# A nanobody against an AP complex sigma subunit

The target was the sigma subunit of an AP complex from Triparma, a small component of the adaptors that sort cargo into vesicles. The site combined a largely hydrophobic helical patch with neighbouring polar and charged loops and strands.

Target: MIKAVLIINNHGLPRLQKYFSPLPPSHTPPTLTRHIFNSIASRPDSFCNYLNLHIEDWGDVKLIYRHYATLYFVFAVDSQESDLGILDLIQVFVESLDKCFCNVCELDLIFHSDKVHYVLDEIVSGGMVLETNISMVLESVREQGKLGKSSLRMGEGKQNDVYRR

Starting nanobody: EVQLQASGGGFVQPGGSLRLSCAASGSTISSYSVGWFRQAPGKEREFVSAISPGDPSKSYYADSVKGRFTISRDNSKNTVYLQMNSLRAEDTATYYCAPINYYDDLDGLKYWGQGTQVTVSS

Backbone model:
């Protein structure tokens, strides 16, 4: 089961937080984000992208992560999840965001957090992997954009507006 | 901990231009997303523009300033700039720069510095 998905910048500031399990009473989102960041940011980039961590009330979890320039993409998962499967999922998520935002950056995550959450929700639902095909994820994002725009105007040729200019 | 200082404000006529500077002390600005904000008397602080680290071509603008204002950074000078052209009376405000926080607002970061006053009047 996937317990949480986080995107954290190089300063430990969250850019996305999704929890699929209730946080333990000893943690708030800021304290948990700080704990996770402190655990991974001290590691050289040459280390494996895998770390066992004990989180009170969650038990033993694996932090599976990748560092993309200014951002850490982090999945906190239990022992039921495949390490390689989650690394592939991170790649799917990053590539989907890159196509939605035409080379995704930190500000895209801040100013379009609703779309970022929608992309994640197409890939992971209830802590379980839902979709891993990037083309299917992007199609769903385009359909959601058309529904929102249809409520504002009768538009055509706007199906590719999910990408930033 | 980065501390940011806005400067370069002044008095200018409508249609004029100013360039504001946001300089960092104590650490580098190049690794931060930096935003410009402004507050007119009796109004809430509003977002003006932001620039990301890593890809300097990526920037955001409030609708009220698009096409008139340009944000940029010069990492060799540890500074972010806001070029303001075609200034209008409604651009009169105190301008602040700060690191961009997550989605909500600027709580939890030390973005409360002195601002720089921009006054647009004939």
């Amino acid at each position: 089961m996937i317990k949480a998905v986080l995107i954290i910048n190089n300063h430990g500031l969250p850019r996305l937080q999704k929890y699929f399990s209730p946080l333990p009473p000893s943690h708030t989102p800021p304290t948990l984000t700080r704990h996770i960041f402190n655990s991974i940011a001290s590691r050289p980039d040459s280390f494996c992208n895998y770390l066992n961590l004990h989180i009170e009330d969650w038990g033993d979890v694996k932090l599976i992560y990748r560092h993309y320039a200014t951002l850490y993409f982090v999945f906190a998962v239990d022992s039921q999840e495949s390490d390689l499967g989650i690394l592939d999922l991170i790649q799917v998520f990053v590539e989907s965001l890159d196509k939605c935002f035409c080379n995704v950056c930190e500000l895209d995550l801040i100013f379009h957090s609703d779309k970022v959450h929608y992309v994640l929700d197409e890939i992971v639902s209830g802590g379980m992997v839902l979709e891993t095909n990037i083309s299917m994820v992007l199609e769903s994002v385009r359909e959601q954009g058309k529904l929102g725009k249809s409520s504002l105007r009768m538009g055509e040729g706007k199906q590719n507006d999910v990408y930033r200019r | 901990e980065v501390q940011l200082q806005a400067s370069g404000g002044g008095f200018v006529q409508p249609g004029g231009s100013l360039r504001l500077s946001c300089a960092a002390s104590g650490s580098t600005i190049s690794s931060y997303s930096v935003g410009w904000f402004r507050q007119a008397p009796g109004k809430e602080r509003e977002f003006v523009s932001a620039i990301s680290p890593g890809d300097p071509s990526k920037s955001y603008y409030a609708d009220s300033v698009k096409g008139r204002f340009t944000i940029s950074r010069d990492n060799s000078k540890n500074t972010v700039y806001l070029q303001m052209n075609s200034l209008r009376a409604e651009d009169t405000a105190t301008y602040y720069c700060a690191p961009i926080n997550y989605y909500d607002d600027l709580d939890g970061l030390k973005y409360w510095g002195q601002g720089t006053q921009v006054t647009v009047s004939s």

All structures and binding outcomes here were computed, and none was measured in an assay. Numbering runs sequentially along each chain rather than following an antibody scheme. Each candidate carried substitutions in the nanobody and was compared with the baseline, the best design up to that point.

## The CDR loops across the site

The first candidate was Pro53Arg/Asn101Asp. Pro53, in CDR2, rested on the target's Thr70, while Asn101, in CDR3, grazed its Arg15. The pair came out ahead in predicted affinity and became the baseline. The nanobody shifted, giving up CDR1 contacts with the target's His11, which Tyr102 now met. Asp101 formed backbone hydrogen bonds with the target's Asn9 and Arg15, despite lying near the like-charged Glu106, and Arg53 only brushed the target. The new bonds may have helped, but neither substitution was tested alone.

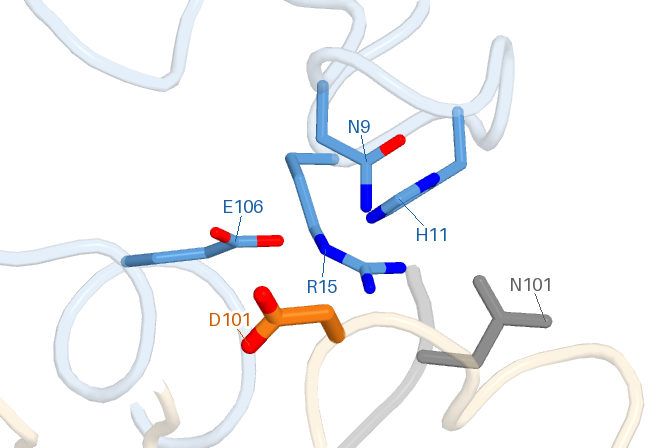
Asn101Asp near the target's Asn9, His11, Arg15 and Glu106, with the old binder overlaid on the new pose (old side chain gray, new orange, target blue). In every panel, a dashed line is a polar contact in that particular model; the discussion ignores those that don't recur across predictions.

Asp104Arg replaced a CDR3 residue that formed a salt bridge with the target's Arg15. Predicted binding was weaker. The arginine made only glancing contact with the target's Pro14 and Arg15, and trading an attractive charge pair for a repulsive one was the likely cost.

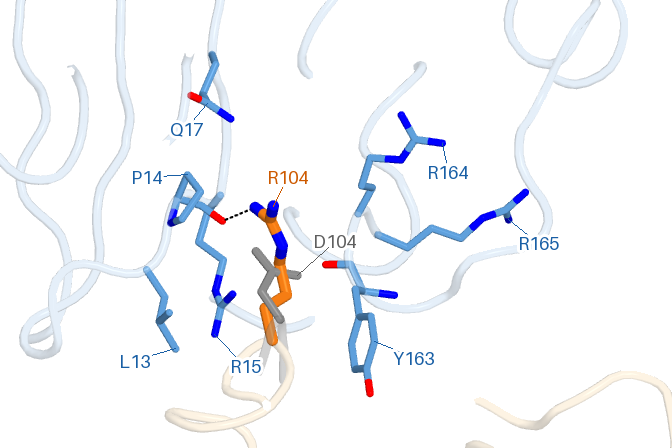
Asp104Arg near the target's Leu13, Pro14 and Arg15.

Next came Tyr103Arg, where the CDR3 tyrosine lay against the target's Ile110 and hydrogen-bonded to its Val162 backbone. The substitution impaired modelled binding. Arg103 moved to the target's His11, and although Tyr102 gained contacts, Ser33 and Ala50 lost the target's Leu107. The ring probably suited the hydrophobic Ile110 better than a charged chain did.

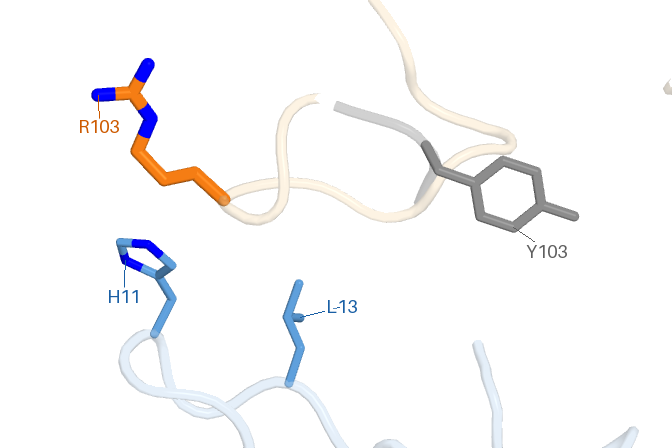
Tyr103Arg near the target's His11 and Leu13, with the old binder overlaid on the new pose.

In Ser33Trp/Ser52Trp, the CDR1 serine had leaned on the target's Leu107, and the CDR2 serine had skimmed Cys105 and Leu107. The pair was expected to weaken binding greatly. Trp33 reached both target residues, but Trp52 found no stable partner, Ala50 left the target's Phe111, and Lys58 lost packing against its Cys105 and Asp108. The added bulk probably displaced CDR2, though either tryptophan could have been responsible.

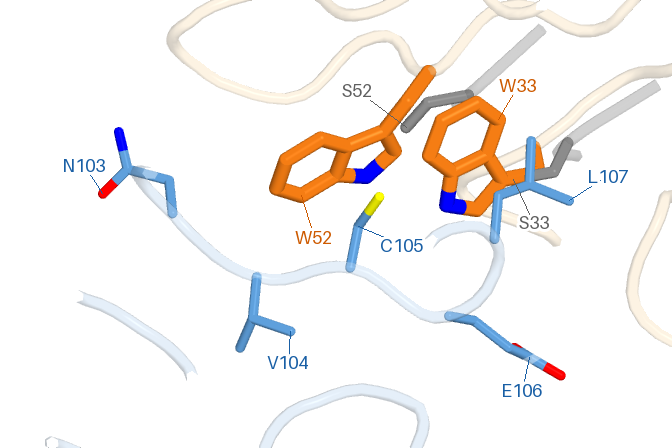
Ser33Trp/Ser52Trp near the target's Cys105, Glu106 and Leu107.

## CDR3 and the target's His11 loop

Tyr102Arg exchanged a ring that lay against the target's His11 and hydrogen-bonded to it. Its predicted affinity fell behind the baseline. Arginine still touched His11, but without the hydrogen bond, and the nanobody slipped from the target's Ile110 and partly from Leu107. An aromatic ring may have held the loop in place better.

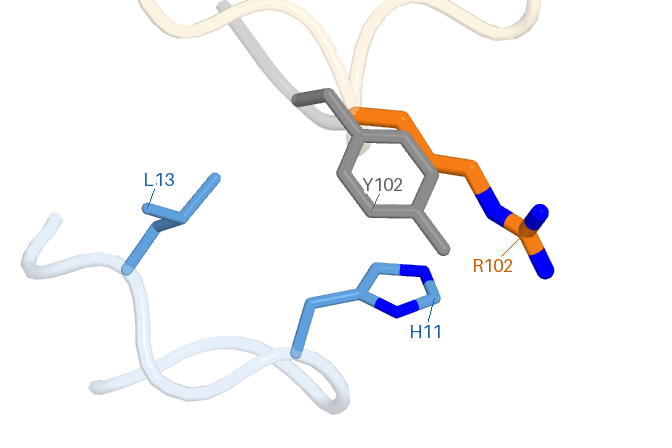
Tyr102Arg beside the target's His11 and Leu13.

Tyr103Asp returned to the tyrosine that met the target's Ile110 and Val162. Computed binding was far weaker. Aspartate hydrogen-bonded to the target's His11 instead, while Ala50 and Tyr60 lost packing against its Leu107 and His112, respectively. Since both charges had fared poorly here, losing the ring was the likely common cause.

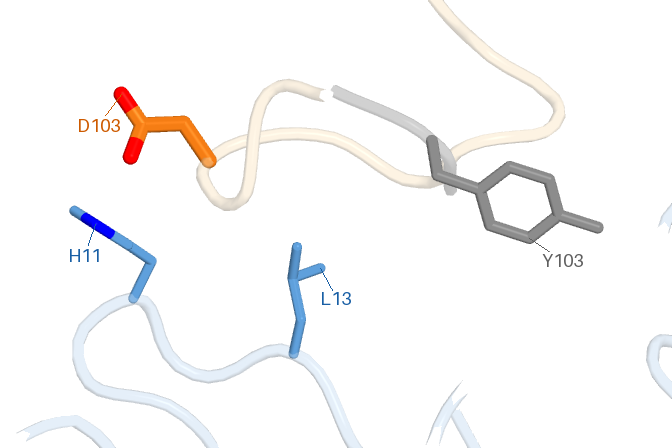
Tyr103Asp near the target's His11 and Leu13, with the old binder overlaid on the new pose.

Asp107Gly altered a CDR3 residue with no lasting target contact. It boosted predicted binding and was carried forward. Glycine made no lasting contact either, so the contacts did not explain the gain. The nanobody did move, perhaps because the loop had become more flexible.

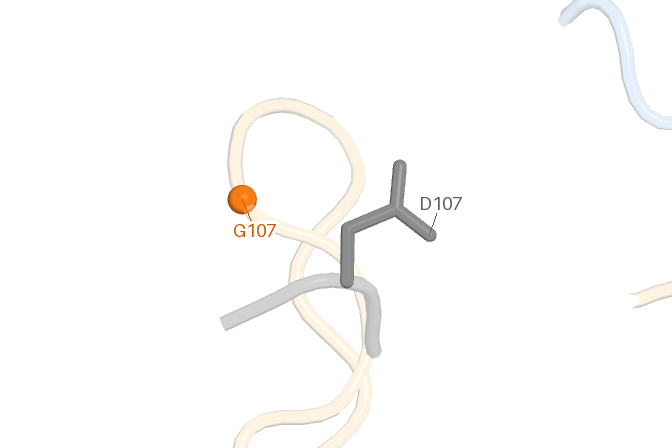
Asp107Gly, with the old binder overlaid on the new pose and no target residue close enough to draw.

## The target's helical patch and its surroundings

Ser52Asn enlarged the CDR2 serine that lightly touched the target's Cys105 and Leu107. It was expected to weaken binding. Asparagine pressed against Cys105 with no new hydrogen bond, so it may have crowded the site without satisfying its polar amide.

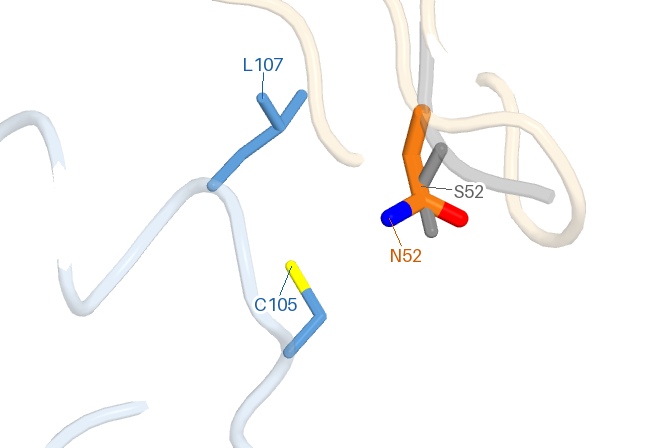
Ser52Asn beside the target's Cys105 and Leu107.

Ser33Asn made the same exchange in CDR1, where serine rested on the target's Leu107. This candidate came out ahead in predicted affinity and became the baseline. Asparagine kept that contact and added a hydrogen bond to the target's Glu106. Here the amide had a partner within reach, which probably explained the gain.

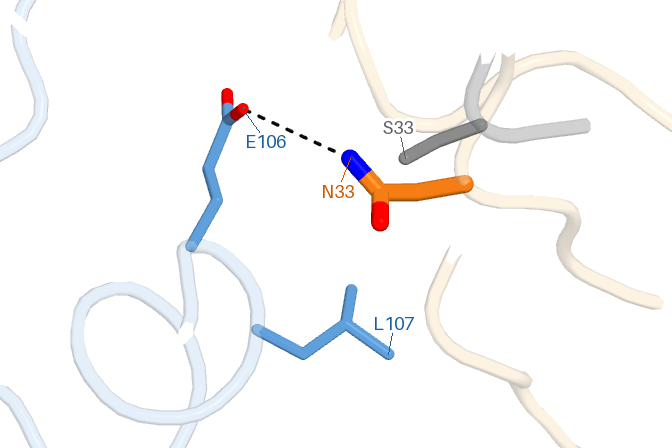
Ser33Asn beside the target's Glu106 and Leu107.

Leu106Ser shortened a CDR3 side chain lying against the target's Pro30. Modelled binding was about the same, so leucine stayed. Ser106 made a backbone hydrogen bond with the target's Arg153, which may have offset the lost hydrophobic contact.

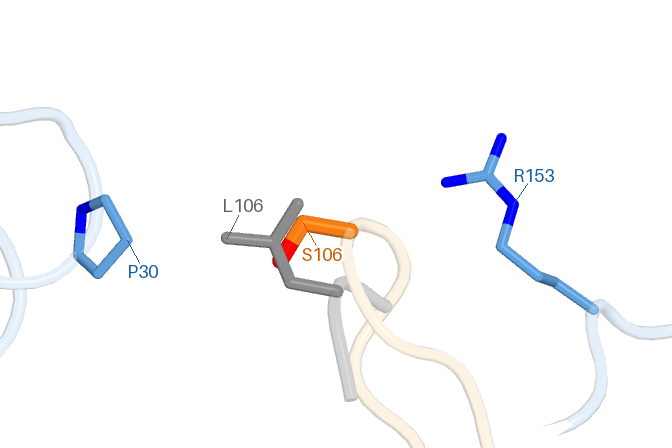
Leu106Ser near the target's Pro30 and Arg153.

Ser52Glu/Lys58Tyr changed both the lightly engaged Ser52 and a heavily connected CDR2 lysine. Lys58 hydrogen-bonded to the backbone of the target's Phe101, Cys102 and Asn103, lay along Cys105, and formed a salt bridge with Asp108. The pair severely impaired predicted binding, and the complex could not be modelled reliably. Losing the lysine's network was a plausible cause, but so was placing glutamate near an acidic patch.

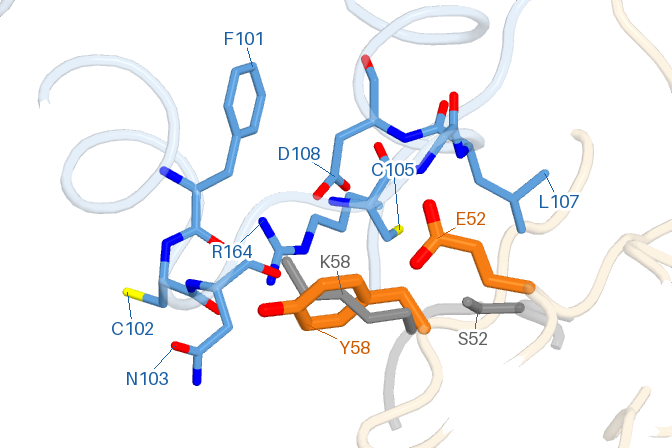
Ser52Glu/Lys58Tyr overlaid on the earlier pose, near the target's Phe101, Cys102, Asn103, Cys105 and Asp108.

Ser59Asp involved a CDR2 residue that had no persistent target contact. It was expected to leave binding essentially as it was, and was not kept. Aspartate found no partner either, suggesting that this position contributed little.

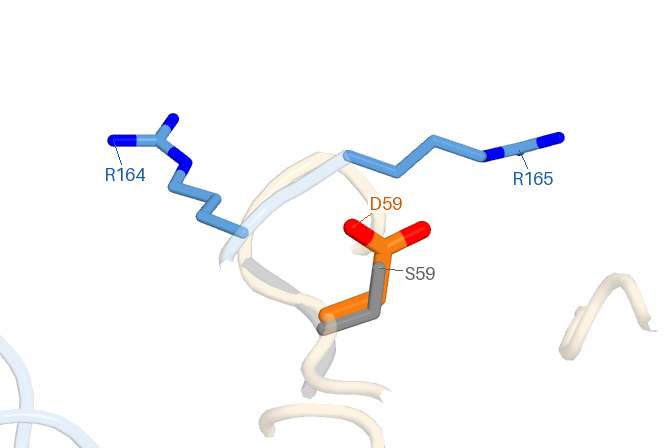
Ser59Asp near the target's Arg164 and Arg165.

## CDR3 and its neighbours in CDR1 and CDR2

In Ser57Asp/Asp101Leu, the CDR2 serine had no stable target contact, whereas Asp101 made the backbone hydrogen bonds with the target's Asn9 and Arg15. Predicted affinity fell far behind the baseline. Asp57 remained unengaged, Leu101 lay against the target's His11 without those bonds, and Arg53, which had settled on the target's Thr70, lost it. Leucine may have repositioned the loop, though its effect was not isolated.

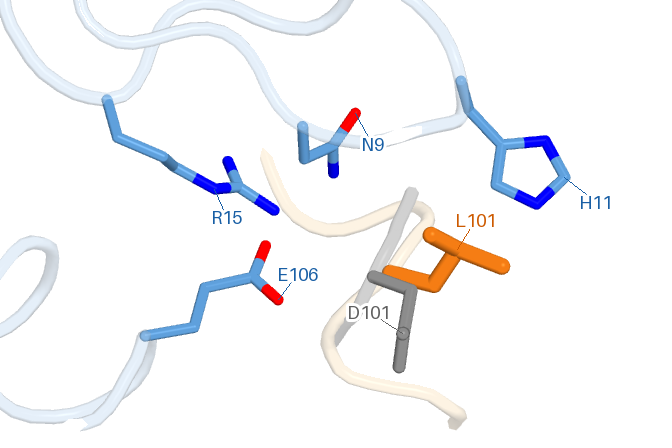
Asp101Leu near the target's Asn9, His11, Arg15 and Glu106.

Tyr102Val removed the ring resting on the target's His11. Computed binding was weaker. Valine still reached His11 and some packing was gained elsewhere, but Asp101 and Tyr103 lost backbone hydrogen bonds with the target's Arg15, and Ile100 left its Leu107. As with arginine, the ring's absence seemed to unsettle neighbouring residues.

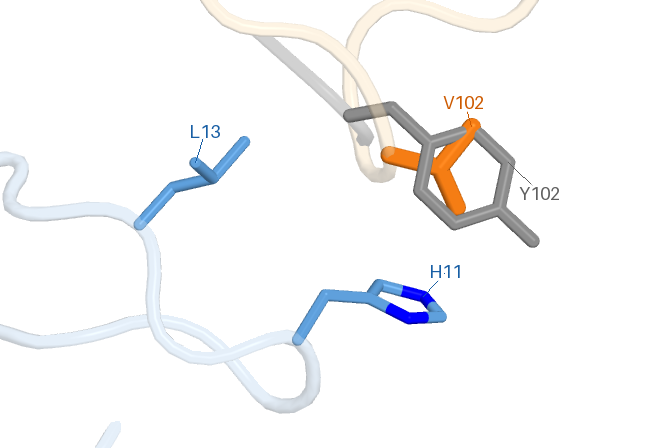
Tyr102Val beside the target's His11 and Leu13, with the old binder overlaid on the new pose.

Asn33His replaced the CDR1 amide that bonded to the target's Glu106 and touched Leu107. It sharply impaired modelled binding. Histidine contacted both but made no hydrogen bond, and Arg53 lost the target's Thr70. Because serine had also lacked that bond, so large a drop suggested that the ring fitted poorly as well.

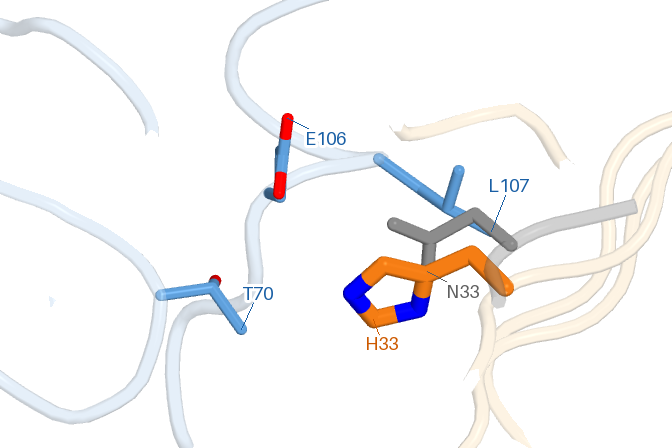
Asn33His near the target's Thr70, Glu106 and Leu107.

Ser57Asp/Tyr102Phe combined the unengaged CDR2 position with the ring on the target's His11. The pair was expected to leave binding about level, and the baseline stood. Phe102 kept the His11 contact, Asp57 made none, and Ser52 moved against the target's Leu107. Unless the effects cancelled, the ring mattered more than its hydroxyl, and Asp101Leu had probably caused the earlier loss alongside Ser57Asp.

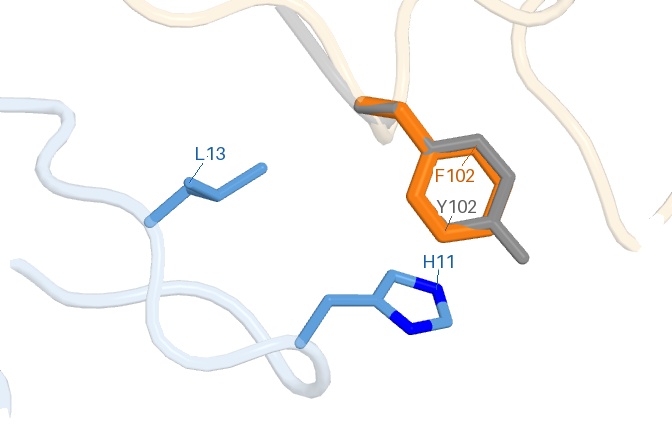
Tyr102Phe beside the target's His11 and Leu13.

In Ile51Val/Tyr103Arg, the CDR2 isoleucine had grazed the target's Leu107, while Tyr103 lay on its Ile110 and made a backbone hydrogen bond with its Arg15. Predicted affinity came out behind the baseline. Val51 still grazed Leu107, and Arg103 kept the backbone bond but lost Ile110. Given the earlier result for Tyr103Arg alone, arginine was the likelier cause.

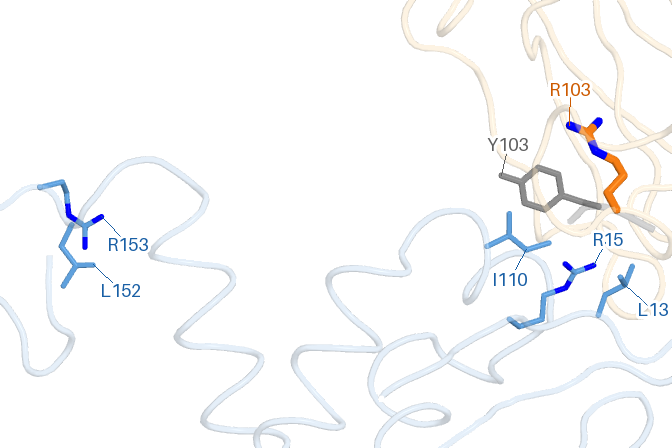
Tyr103Arg near the target's Leu13, Arg15 and Ile110.

## The whole interface

The best design carried Ser33Asn/Pro53Arg/Asn101Asp/Asp107Gly. It was predicted to bind far better than the starting nanobody, with a confidently modelled interface.

Final nanobody: EVQLQASGGGFVQPGGSLRLSCAASGSTISSYNVGWFRQAPGKEREFVSAISRGDPSKSYYADSVKGRFTISRDNSKNTVYLQMNSLRAEDTATYYCAPIDYYDDLGGLKYWGQGTQVTVSS

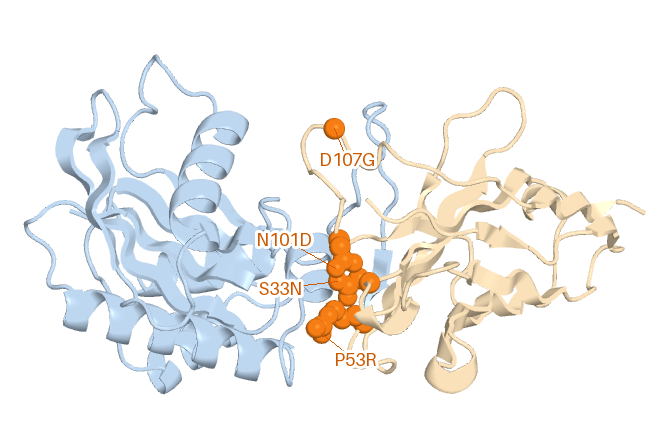
The final complex, with the target pale blue, the nanobody pale orange and the substituted side chains as orange spheres.

The predictions favored covering the target's Leu107 and Phe111 with nonpolar surface, supplied by the nanobody's Phe47, Ala50, Tyr60 and Ile100, although these were never varied. Beside that patch, they favored asparagine at nanobody position 33 to bond with the target's Glu106, a small serine at 52, and probably lysine at 58 to engage the target's Asp108 and nearby backbone.

In CDR3, they favored an aromatic ring at 102 against the target's His11, tyrosine at 103 against its Ile110, and backbone hydrogen bonds with its Asn9 and Arg15. Aspartate appeared preferable to leucine at 101 and to arginine at 104, and glycine to aspartate at 107. Nanobody positions 59, 106 and probably 57 tolerated the changes tried. The predictions argued against rings at 33, larger residues at 52, loss of the ring at 102, and either charge at 103.